# Tuning a helical minibinder against Ribonuclease Z

A phenylalanine on a helix of Ribonuclease Z is the landmark of this site, with several of the binder's aromatic rings gathered around it. The target surface nearby is largely hydrophobic, bordered by charged and polar side chains.

Target sequence: MAAFSVHILGCGSALPTTHHHPSSQVIDLRDKLYMIDCGEGVQRQFRHEKLHFGRLIHIFISHLHGDHCFGLPGFISTLGLLGRTGTLHVHGPEGIERFLSPILEQFCHRMPYQVEIHTIDASRHALVHEDKSVKVYSIPLSHRIPAVGYLFEEKCRARHLNKAAAEFYNIPLAEYPLIIEGSDYTTPDGRIIPNRHLTTPGTPPRRYAYCSDTEFCPSIVPIIQGVDLLYHEATFMEEDWARAKETFHSTAKEAAEIARQAGAKRLLIGHYSGRYKDVQGLLEEAQSVFKPTIAANERMRIDL

Starting minibinder, 79 residues: MSEIDVIIKLFKSAFKIMKKHFKKAKKKGRKLNEKEIKEVLEEIREIVEKENDKGFDFDESWIEQFINTMKDILEDRNK

In silico complex, binder last:
């Protein structure tokens, strides 16, 4: 089974904390890495996780608050020092090019690789990237500045071999991996056996939704319906709801309510306010609304 | 002025400060030393704090993240 995992590099909010780093995650899918948000110092966290820098091609920025994007200059510089030659793609909402281009003009004339910037309409749910492994869609969020979440949807999963059919047609064991990946089988006498006769559909594609930062935003529920894992900010406890509303953030109960309405399989909360000494209270509040809730922490790996 | 516009202004101001100090060091035939790097970063911090005094509520964590970002850029350019 191909890996689809999420690595948490930072899950703190903008407020200082001794325990959490600024926002950043890395999705590992079929030996490709995709980064979501790029907080200050992320290159050090990336190395701590022993992630392979050369496999990272795409960075997706949710919004232009510093705790989500200030790591970009340092990370881009690190890739250059490590000898990167392949193009890096940075996706983000309106303003991403204005923010990043002056920085790149100061750096990129000396670097062995290019950085391409892709502006996303943060107000729309749209396909923003597709490769042979994944489709990535934007999720419009509700924050003080334009903010967008990201839905990662795995493409084509392996099919299940029908062993009785394979035995009936005398298919060699060496062909089974190709058939499981979707190939037809050609018999020695030239007859083509369609793949649909040799397999049954695999499990549905896995889906990961990343939603930070946002106030309570039920309009995202249809977009993320049935996701295998939802990451949602849970900056405040319910007792601090007024502060959450004032700052366009969510409480842990609100994050859990989104997960419940969406029918997510699991909820992963993060982006904690520094006012809390630990996250247990936030986790318990979310679990009271949506039982399969996990609290994110740095160096955590979650398999979908 | 939006928060994004203030952030862009702060980056531009920080780069202007860096260029000034690189120019001075170039005239002396050398790179910035550790004392000069600290001076550049303190000058940048003062600009951020002045903008904060105008009613932009950047907290201490935000300021430290911005300064660390500028330090990374400054040290890379000083190579």
């Amino acid at each position: 089974m191909a890996a689809f995992s999420v690595h948490i590099l930072g899950c703190g909010s903008a407020l200082p904390t001794t325990h959490h780093h600024p926002s950043s995650q890395v999705i590992d899918l079929r030996d490709k890495l995709y980064m979501i948000d790029c907080g200050e110092g992320v290159q050090r966290q990336f190395r701590h996780e022993k992630l392979h820098f050369g496999r990272l091609i795409h960075i997706f920025i949710s919004h232009l608050h510093g705790d989500h994007c200030f790591g970009l200059p340092g990370f881009i510089s690190t890739l250059g020092l490590l000898g990167r030659t392949g193009t890096l793609h940075v996706h983000g909402p309106e303003g991403i090019e204005r923010f990043l281009s002056p920085i790149l003009e100061q750096f990129c004339h000396r670097m062995p690789y290019q950085v391409e910037i892709h502006t996303i309409d943060a107000s729309r749910h749209a396909l923003v990237h597709e490769d042979k492994s994944v489709k990535v869609y934007s999720i419009p969020l509700s924050h003080r500045i334009p903010a967008v979440g990201y839905l990662f949807e795995e493409k084509c999963r392996a099919r299940h071999l029908n062993k009785a059919a394979a035995e009936f047609y005398n298919i060699p064991l060496a062909e089974y991996p190709l058939i499981i990946e979707g190939s037809d089988y050609t018999t020695p006498d030239g007859r083509i056996i369609p793949n649909r006769h040799l397999t049954t559909p695999g499990t549905p594609p896995r889906r990961y939704a990343y939603c930070s930062d946002t106030e309570f935003c039920p309009s995202i529920v249809p977009i993320i319906q049935g996701v295998d894992l939802l990451y949602h900010e849970a900056t405040f406890m319910e007792e601090d709801w007024a502060r959450a509303k004032e700052t366009f953030h969510s409480t842990a109960k609100e994050a859990a309510e989104i997960a419940r309405q969406a029918g997510a399989k699991r909820l992963l909360i993060g982006h904690y306010s520094g006012r809390y000494k630990d996250v247990q209270g936030l986790l318990e509040e979310a679990q009271s609304v949506f039982k399969p809730t996990i609290a994110a922490n740095e160096r955590m790996r979650i398999d979908l | 002025m939006s928060e994004i516009d203030v952030i862009i202004k702060l980056f531009k101001s920080a780069f202007k400060i860096m260029k000034k100090h690189f120019k001075k060091a170039k005239k002396k035939g050398r790179k910035l030393n550790e004392k000069e790097i600290k001076e550049v970063l303190e000058e940048i911090r003062e600009i951020v704090e002045k903008e904060n005094d105008k009613g932009f509520d950047f907290d201490e964590s935000w300021i430290e993240q911005f300064i660390n970002t500028m330090k990374d850029i400054l040290e890379d350019r000083n190579k």

Every structure and outcome here reflects a computed view of the interface, not a measurement at the bench.

The landmark is target Phe70. The binder's helix 1 lies along target Arg98, Phe99 and Ile103, while its helix 3 runs from target Ala14 past Phe70 to Ser77 and Phe107. All changes are in the binder, and each variant is built on and compared with the parent sequence, meaning the best design up to that point.

## 1. Phenylalanine 66 to lysine

Basically, changing phenylalanine 66 to lysine pushes predicted binding sharply downward. In the parent sequence, this helix 3 ring rests against target Phe70. With lysine there, the binder has no reliable placement, so its new contacts cannot be read. The likely problem is that a charged amine needs water or an acidic partner, and is a poor substitute for a ring in a hydrophobic cluster. Phe66 stays.

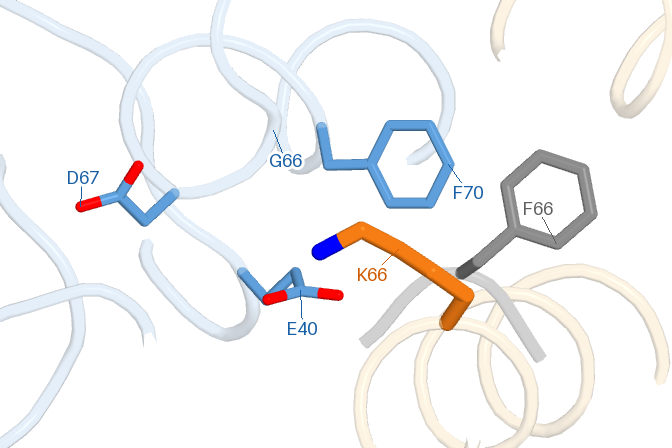
Phenylalanine 66 to lysine, with the old side chain gray, the new one orange, and target Glu40, Gly66, Asp67 and Phe70 blue. Throughout, dashed lines are the polar contacts of just the one model drawn; some don't hold up in repeat predictions, and the text doesn't count them.

## 2. Phenylalanine 15 to isoleucine, serine 61 to asparagine

The binder is modified by changing phenylalanine 15 to isoleucine and serine 61 to asparagine, and its predicted affinity holds about steady. On helix 1, Phe15 meets target Ile103, whereas Ile15 also reaches Pro102, Gln106 and Phe107. Binder Met18 and Lys19 settle against target Phe107 and Gln106, respectively.

On helix 3, Asn61 still touches target Leu15 but gives up the serine's contact with Pro16 and its hydrogen bond to the Ala14 backbone. A gain on one helix may cancel a loss on the other, though the paired changes cannot establish that. Neither is carried forward.

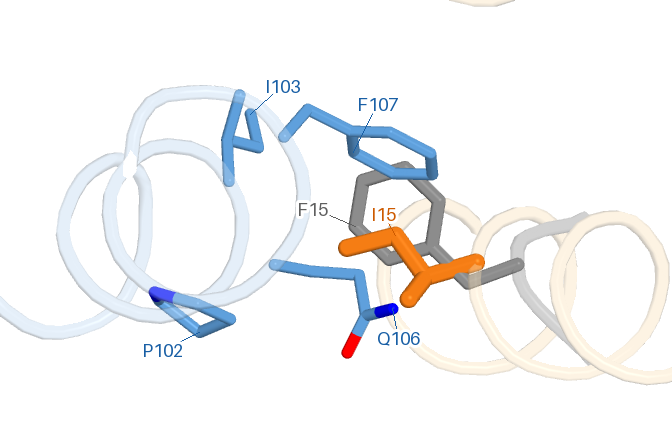
Phenylalanine 15 to isoleucine, beside target Pro102, Ile103, Gln106 and Phe107.

## 3. Glutamate 3 to arginine

With glutamate 3 changed to arginine, the modelled association seems to deteriorate. Binder Glu3, at the start of helix 1, only grazes target His65, yet the variant cannot be placed with confidence. Target Arg144 is nearby, so one plausible reading is that this corner suits an acid better than another positive charge. The parent sequence stands.

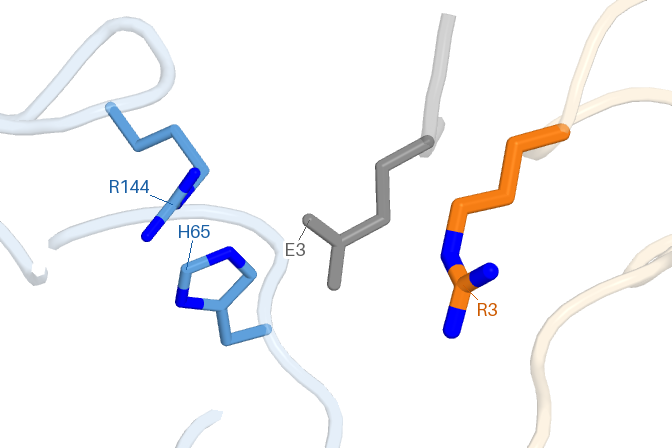
Glutamate 3 to arginine, with target His65 and Arg144.

## 4. Glutamate 3 to aspartate

Changing glutamate 3 to aspartate is unfavorable for predicted binding. The light touch on target His65 gives way to an uncertain binding arrangement, even though the negative charge is preserved. Charge alone therefore cannot explain this position. Aspartate is one methylene shorter, which suggests that reach toward target His65 and Arg144 matters too. Glu3 is kept.

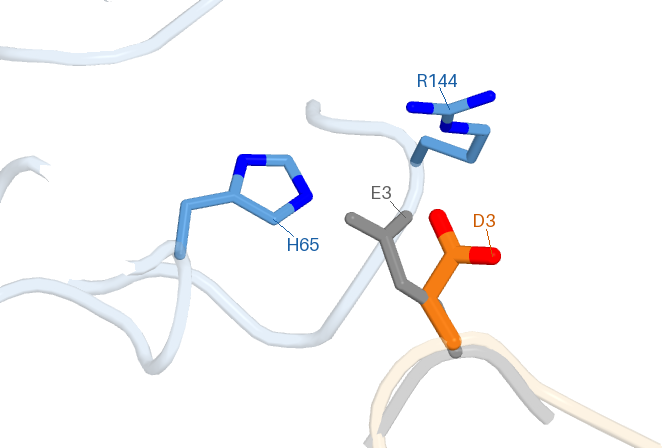
Glutamate 3 to aspartate, overlaid on the parent's pose near target His65 and Arg144.

## 5. Glutamate 3 to leucine, phenylalanine 66 to tryptophan

Changing glutamate 3 to leucine and phenylalanine 66 to tryptophan drives computed binding far downward. The parent's residues brush target His65 and lean on target Phe70, respectively, while the variant has no dependable pose. Leucine removes the acid, and tryptophan may be too bulky for the aromatic cluster. Either or both could be responsible, and both are dropped.

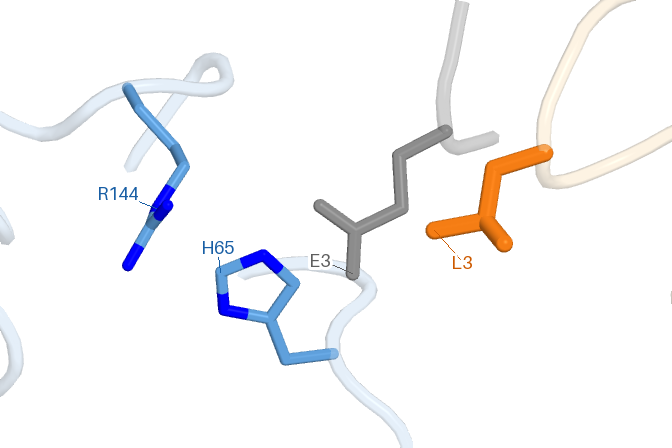
Glutamate 3 to leucine, next to target His65 and Arg144.

## 6. Isoleucine 4 to tryptophan, phenylalanine 15 to methionine

Here the changes are isoleucine 4 to tryptophan and phenylalanine 15 to methionine, and expected affinity falls steeply. In the parent sequence, Ile4 sits against target Leu64 and Phe15 against target Ile103. Afterward, the binder's position is unresolved. An indole might crowd the space that isoleucine fills, but the flexible methionine could share the blame. The parent sequence is unchanged.

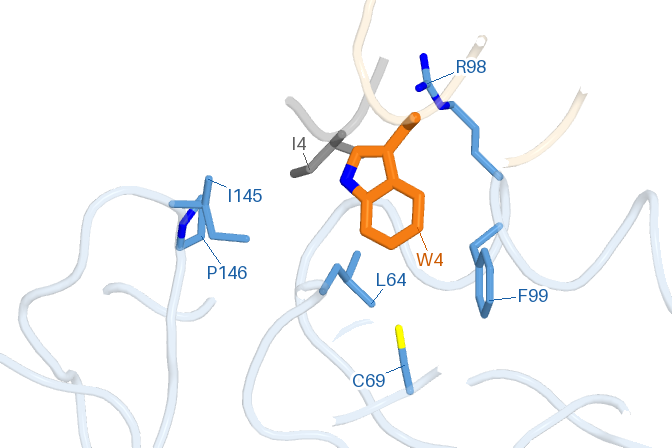
Isoleucine 4 to tryptophan, among target Leu64, Cys69, Arg98, Phe99, Ile145 and Pro146.

## 7. Phenylalanine 11 to valine, glutamine 65 to asparagine

With phenylalanine 11 changed to valine and glutamine 65 to asparagine, the predicted association seems to deteriorate badly. Binder Phe11 nestles among target Phe70, Phe99 and Ile103, while binder Gln65 skims a patch that includes target Glu40, Asp67 and Phe70. No trustworthy complex emerges for the variant. Both side chains get shorter, and valine could well leave a hollow where the ring was, though the effects cannot be separated. Neither change survives.

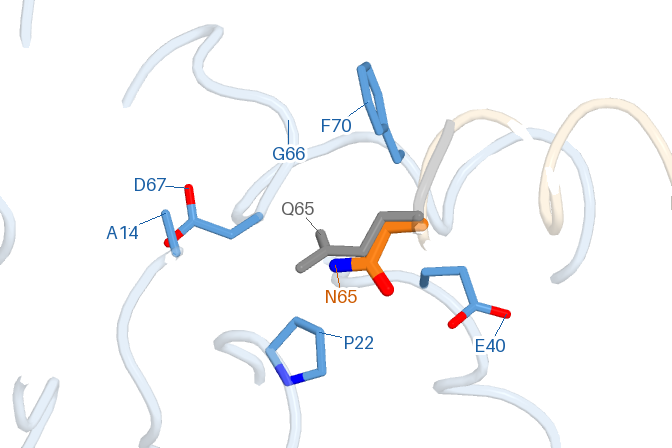
Glutamine 65 to asparagine, overlaid on the parent's pose with target Ala14, Pro22, Glu40, Gly66, Asp67 and Phe70.

## 8. Phenylalanine 11 to leucine, asparagine 68 to aspartate

Changing phenylalanine 11 to leucine together with asparagine 68 to aspartate is unfavorable for modelled binding. The variant's placement is too uncertain to interpret, so the clues come from the parent. Leucine is hydrophobic but lacks the flat face that Phe11 offers target Phe70 and Phe99. Binder Asn68 lies against target Glu40, where aspartate would put acid beside acid. Both are plausible costs, and the parent sequence stays.

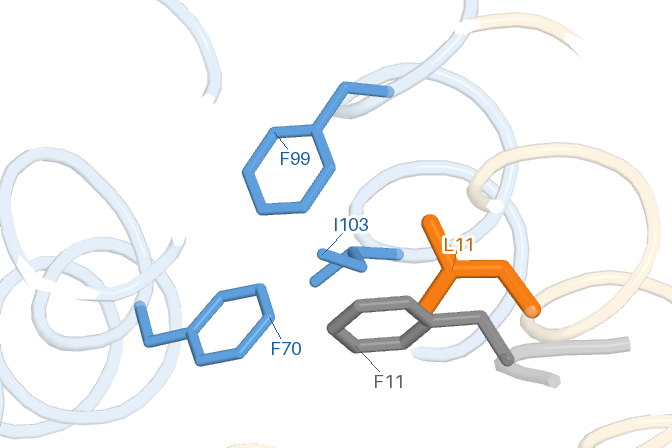
Phenylalanine 11 to leucine, facing target Phe70, Phe99 and Ile103.

## 9. Aspartate 76 to asparagine

Basically, changing aspartate 76 to asparagine pushes predicted binding upward. Near the end of helix 3, Asp76 hydrogen bonds to target Ser77. Asn76 keeps that bond and also fits closely against Ser77 and Leu81. A neutral amide is cheaper to shield from water than a carboxylate, which probably helps beside a leucine.

The gain comes even though binder Phe11 loses its contact with target Phe70 and binder Arg77 approaches the like charge of target Arg110. This variant becomes the parent sequence.

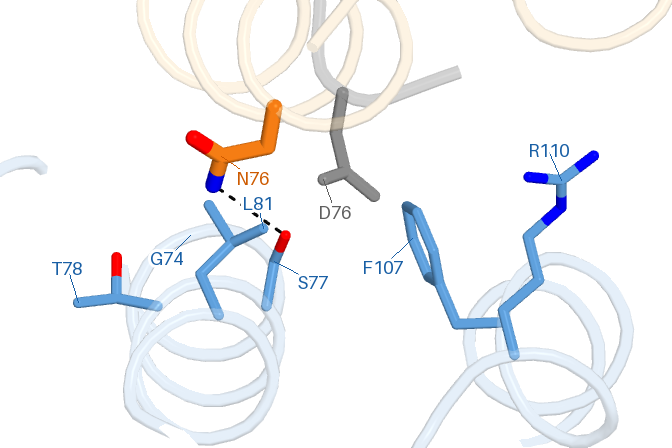
Aspartate 76 to asparagine, with target Gly74, Ser77, Thr78, Leu81, Phe107 and Arg110.

## 10. Isoleucine 4 to phenylalanine, phenylalanine 11 to threonine

The binder is altered by changing isoleucine 4 to phenylalanine and phenylalanine 11 to threonine, and its computed affinity falls a long way. In the current parent, Ile4 touches target Phe99, and Phe11 touches target Pro73, Phe99 and Ile103. The variant finds no convincing fit.

A small polar residue looks ill suited to that oily patch, and a ring at position 4 may be too large. This agrees with the earlier losses involving both positions, although each came with a second change. Both changes are discarded.

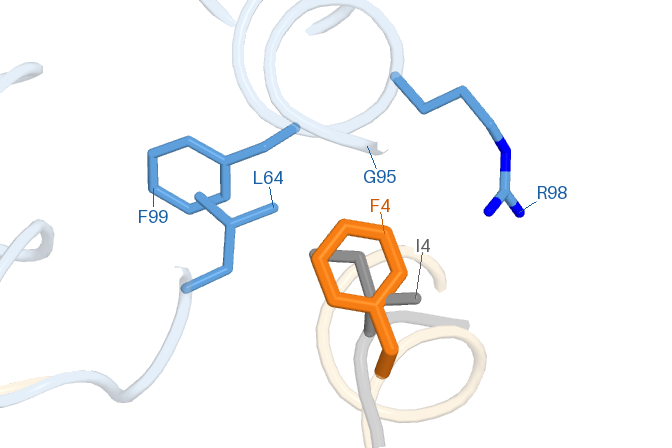
Isoleucine 4 to phenylalanine, overlaid on the parent's pose by target Leu64, Gly95, Arg98 and Phe99.

## 11. Isoleucine 7 to methionine

With isoleucine 7 changed to methionine, the modelled association seems to improve. Both side chains extend from helix 1 to target Phe70 and Phe99, so the partners are the same. Elsewhere, binder Met18 gains contact with target Phe107, and binder Gln65 with target Phe70. Methionine is longer and unbranched, with a polarizable sulfur that suits aromatic rings, so it may let both helices seat more snugly. Met7 joins Asn76 in the parent sequence.

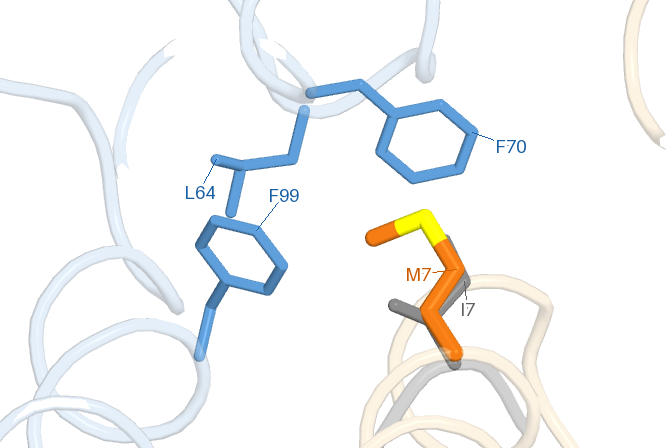
Isoleucine 7 to methionine, near target Leu64, Phe70 and Phe99.

## 12. Phenylalanine 15 to isoleucine, tryptophan 62 to phenylalanine

Changing phenylalanine 15 to isoleucine along with tryptophan 62 to phenylalanine is favorable for predicted binding. Position 15 contacts target Ile103, Gln106 and Phe107 both before and after, and position 62 stays on target Phe70. Binder Ser61 loses its contact with target Leu15. These contacts do not explain the gain, and neither change can be credited alone. Both are carried forward.

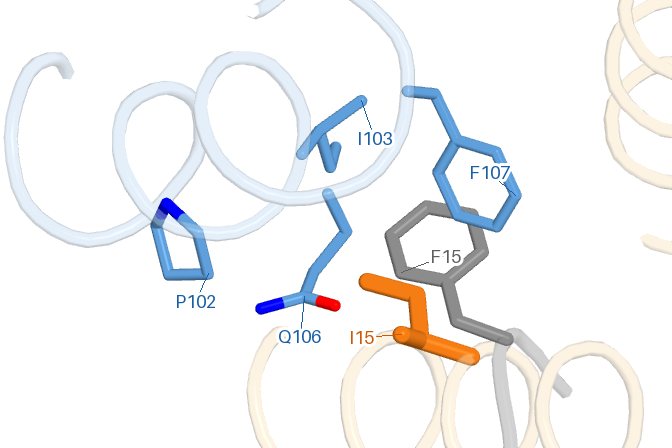
Phenylalanine 15 to isoleucine, shown with target Pro102, Ile103, Gln106 and Phe107.

## 13. Aspartate 5 to glutamate

Changing aspartate 5 to glutamate moves expected binding basically nowhere. Either acid forms a salt bridge from helix 1 to target Arg98. The long arginine can presumably adjust to both lengths, in contrast to binder position 3, where the two acids are not interchangeable. Asp5 remains.

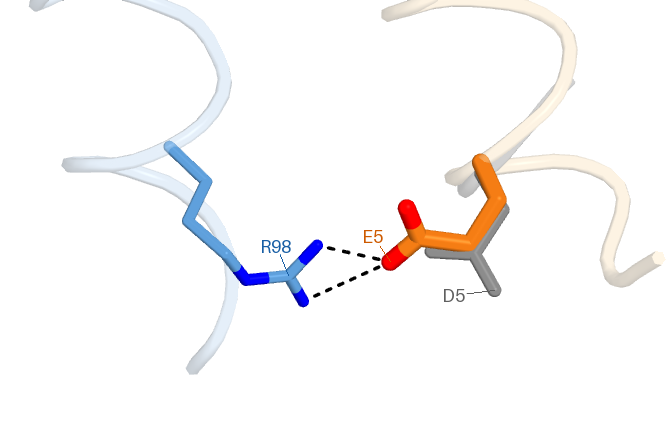
Aspartate 5 to glutamate, opposite target Arg98.

## 14. Phenylalanine 62 to tryptophan, threonine 69 to alanine

This time the changes are phenylalanine 62 to tryptophan and threonine 69 to alanine, and predicted affinity rises. The restored Trp62 lies against target Phe70, as Phe62 does. Ala69 keeps the threonine's contact with that residue but cannot make its hydrogen bond to the Phe70 backbone.

Alanine is smaller and favors helices more than threonine does, which might repay the lost bond, but the tryptophan may contribute too. Both enter the parent sequence, showing that a design can lose a hydrogen bond and still come out ahead.

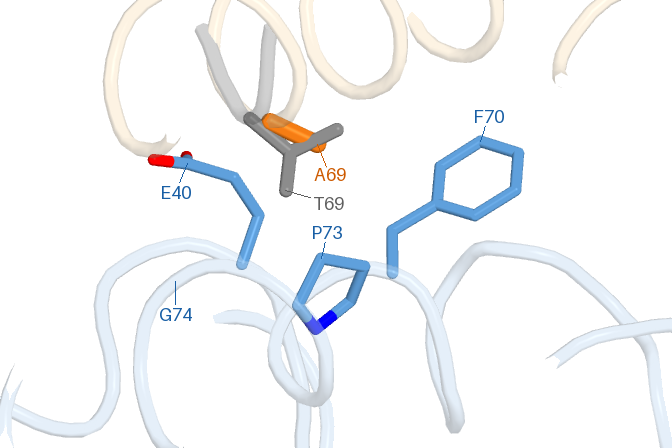
Threonine 69 to alanine, with target Glu40, Phe70, Pro73 and Gly74.

## 15. Serine 2 to aspartate, lysine 79 to glutamine

With serine 2 changed to aspartate and lysine 79 to glutamine, the computed association seems to hold. Both sit in loops at the binder's ends. Position 2 has no lasting contact with the target in either form, and position 79 only glances off target Leu81, so there is probably little to gain or lose. Neither change is adopted.

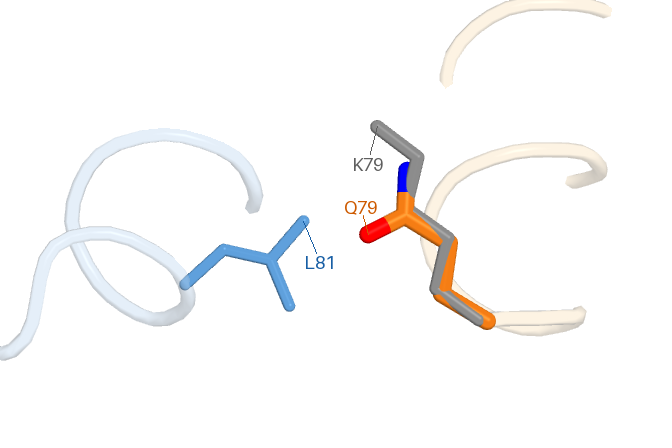
Lysine 79 to glutamine, beside target Leu81.

## What the target wants

The best design overall is variant 14, with far better predicted binding than the start. Its net changes are isoleucine 7 to methionine, phenylalanine 15 to isoleucine, threonine 69 to alanine and aspartate 76 to asparagine, and its interface is modelled with confidence.

Final sequence: MSEIDVMIKLFKSAIKIMKKHFKKAKKKGRKLNEKEIKEVLEEIREIVEKENDKGFDFDESWIEQFINAMKDILENRNK

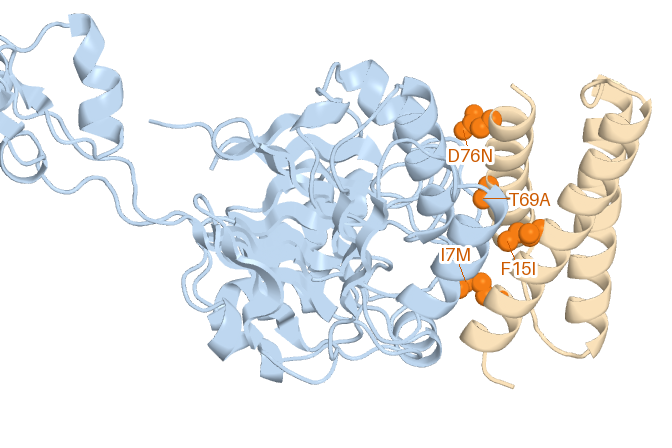
The final complex, with the target pale blue, the binder pale orange, and side chains that differ from the start as orange spheres.

The predictions favor a hydrophobic collar around target Phe70, built from binder Met7, Phe11, Trp62, Phe66 and Ala69, with Gln65 alongside. That means a flexible nonpolar chain at 7, phenylalanine at 11 and 66, an aromatic ring at 62, and a small residue at 69. Binder Ile4, Ile8, Ile15, Met18 and Ile73 extend this surface over target Leu64, Phe99, Ile103 and Phe107.

At the rim, they favor matched polar partners. Binder Glu3 reaches target His65 and Arg144 in the final model, and either acid at binder position 5 pairs with target Arg98. Binder Ser61 hydrogen bonds to the backbone of target Ala14, and binder Asp72 engages target Gln43 and Arg44 despite the nearby Glu40. A neutral amide at binder position 76 suits target Ser77, Thr78 and Leu81.

The clearest things to avoid in the binder are lysine at 66 and arginine or aspartate at 3. On the weaker evidence of paired changes, the predictions also discourage large rings at 4, an acid at 68 next to target Glu40, and smaller replacements for the phenylalanine at 11.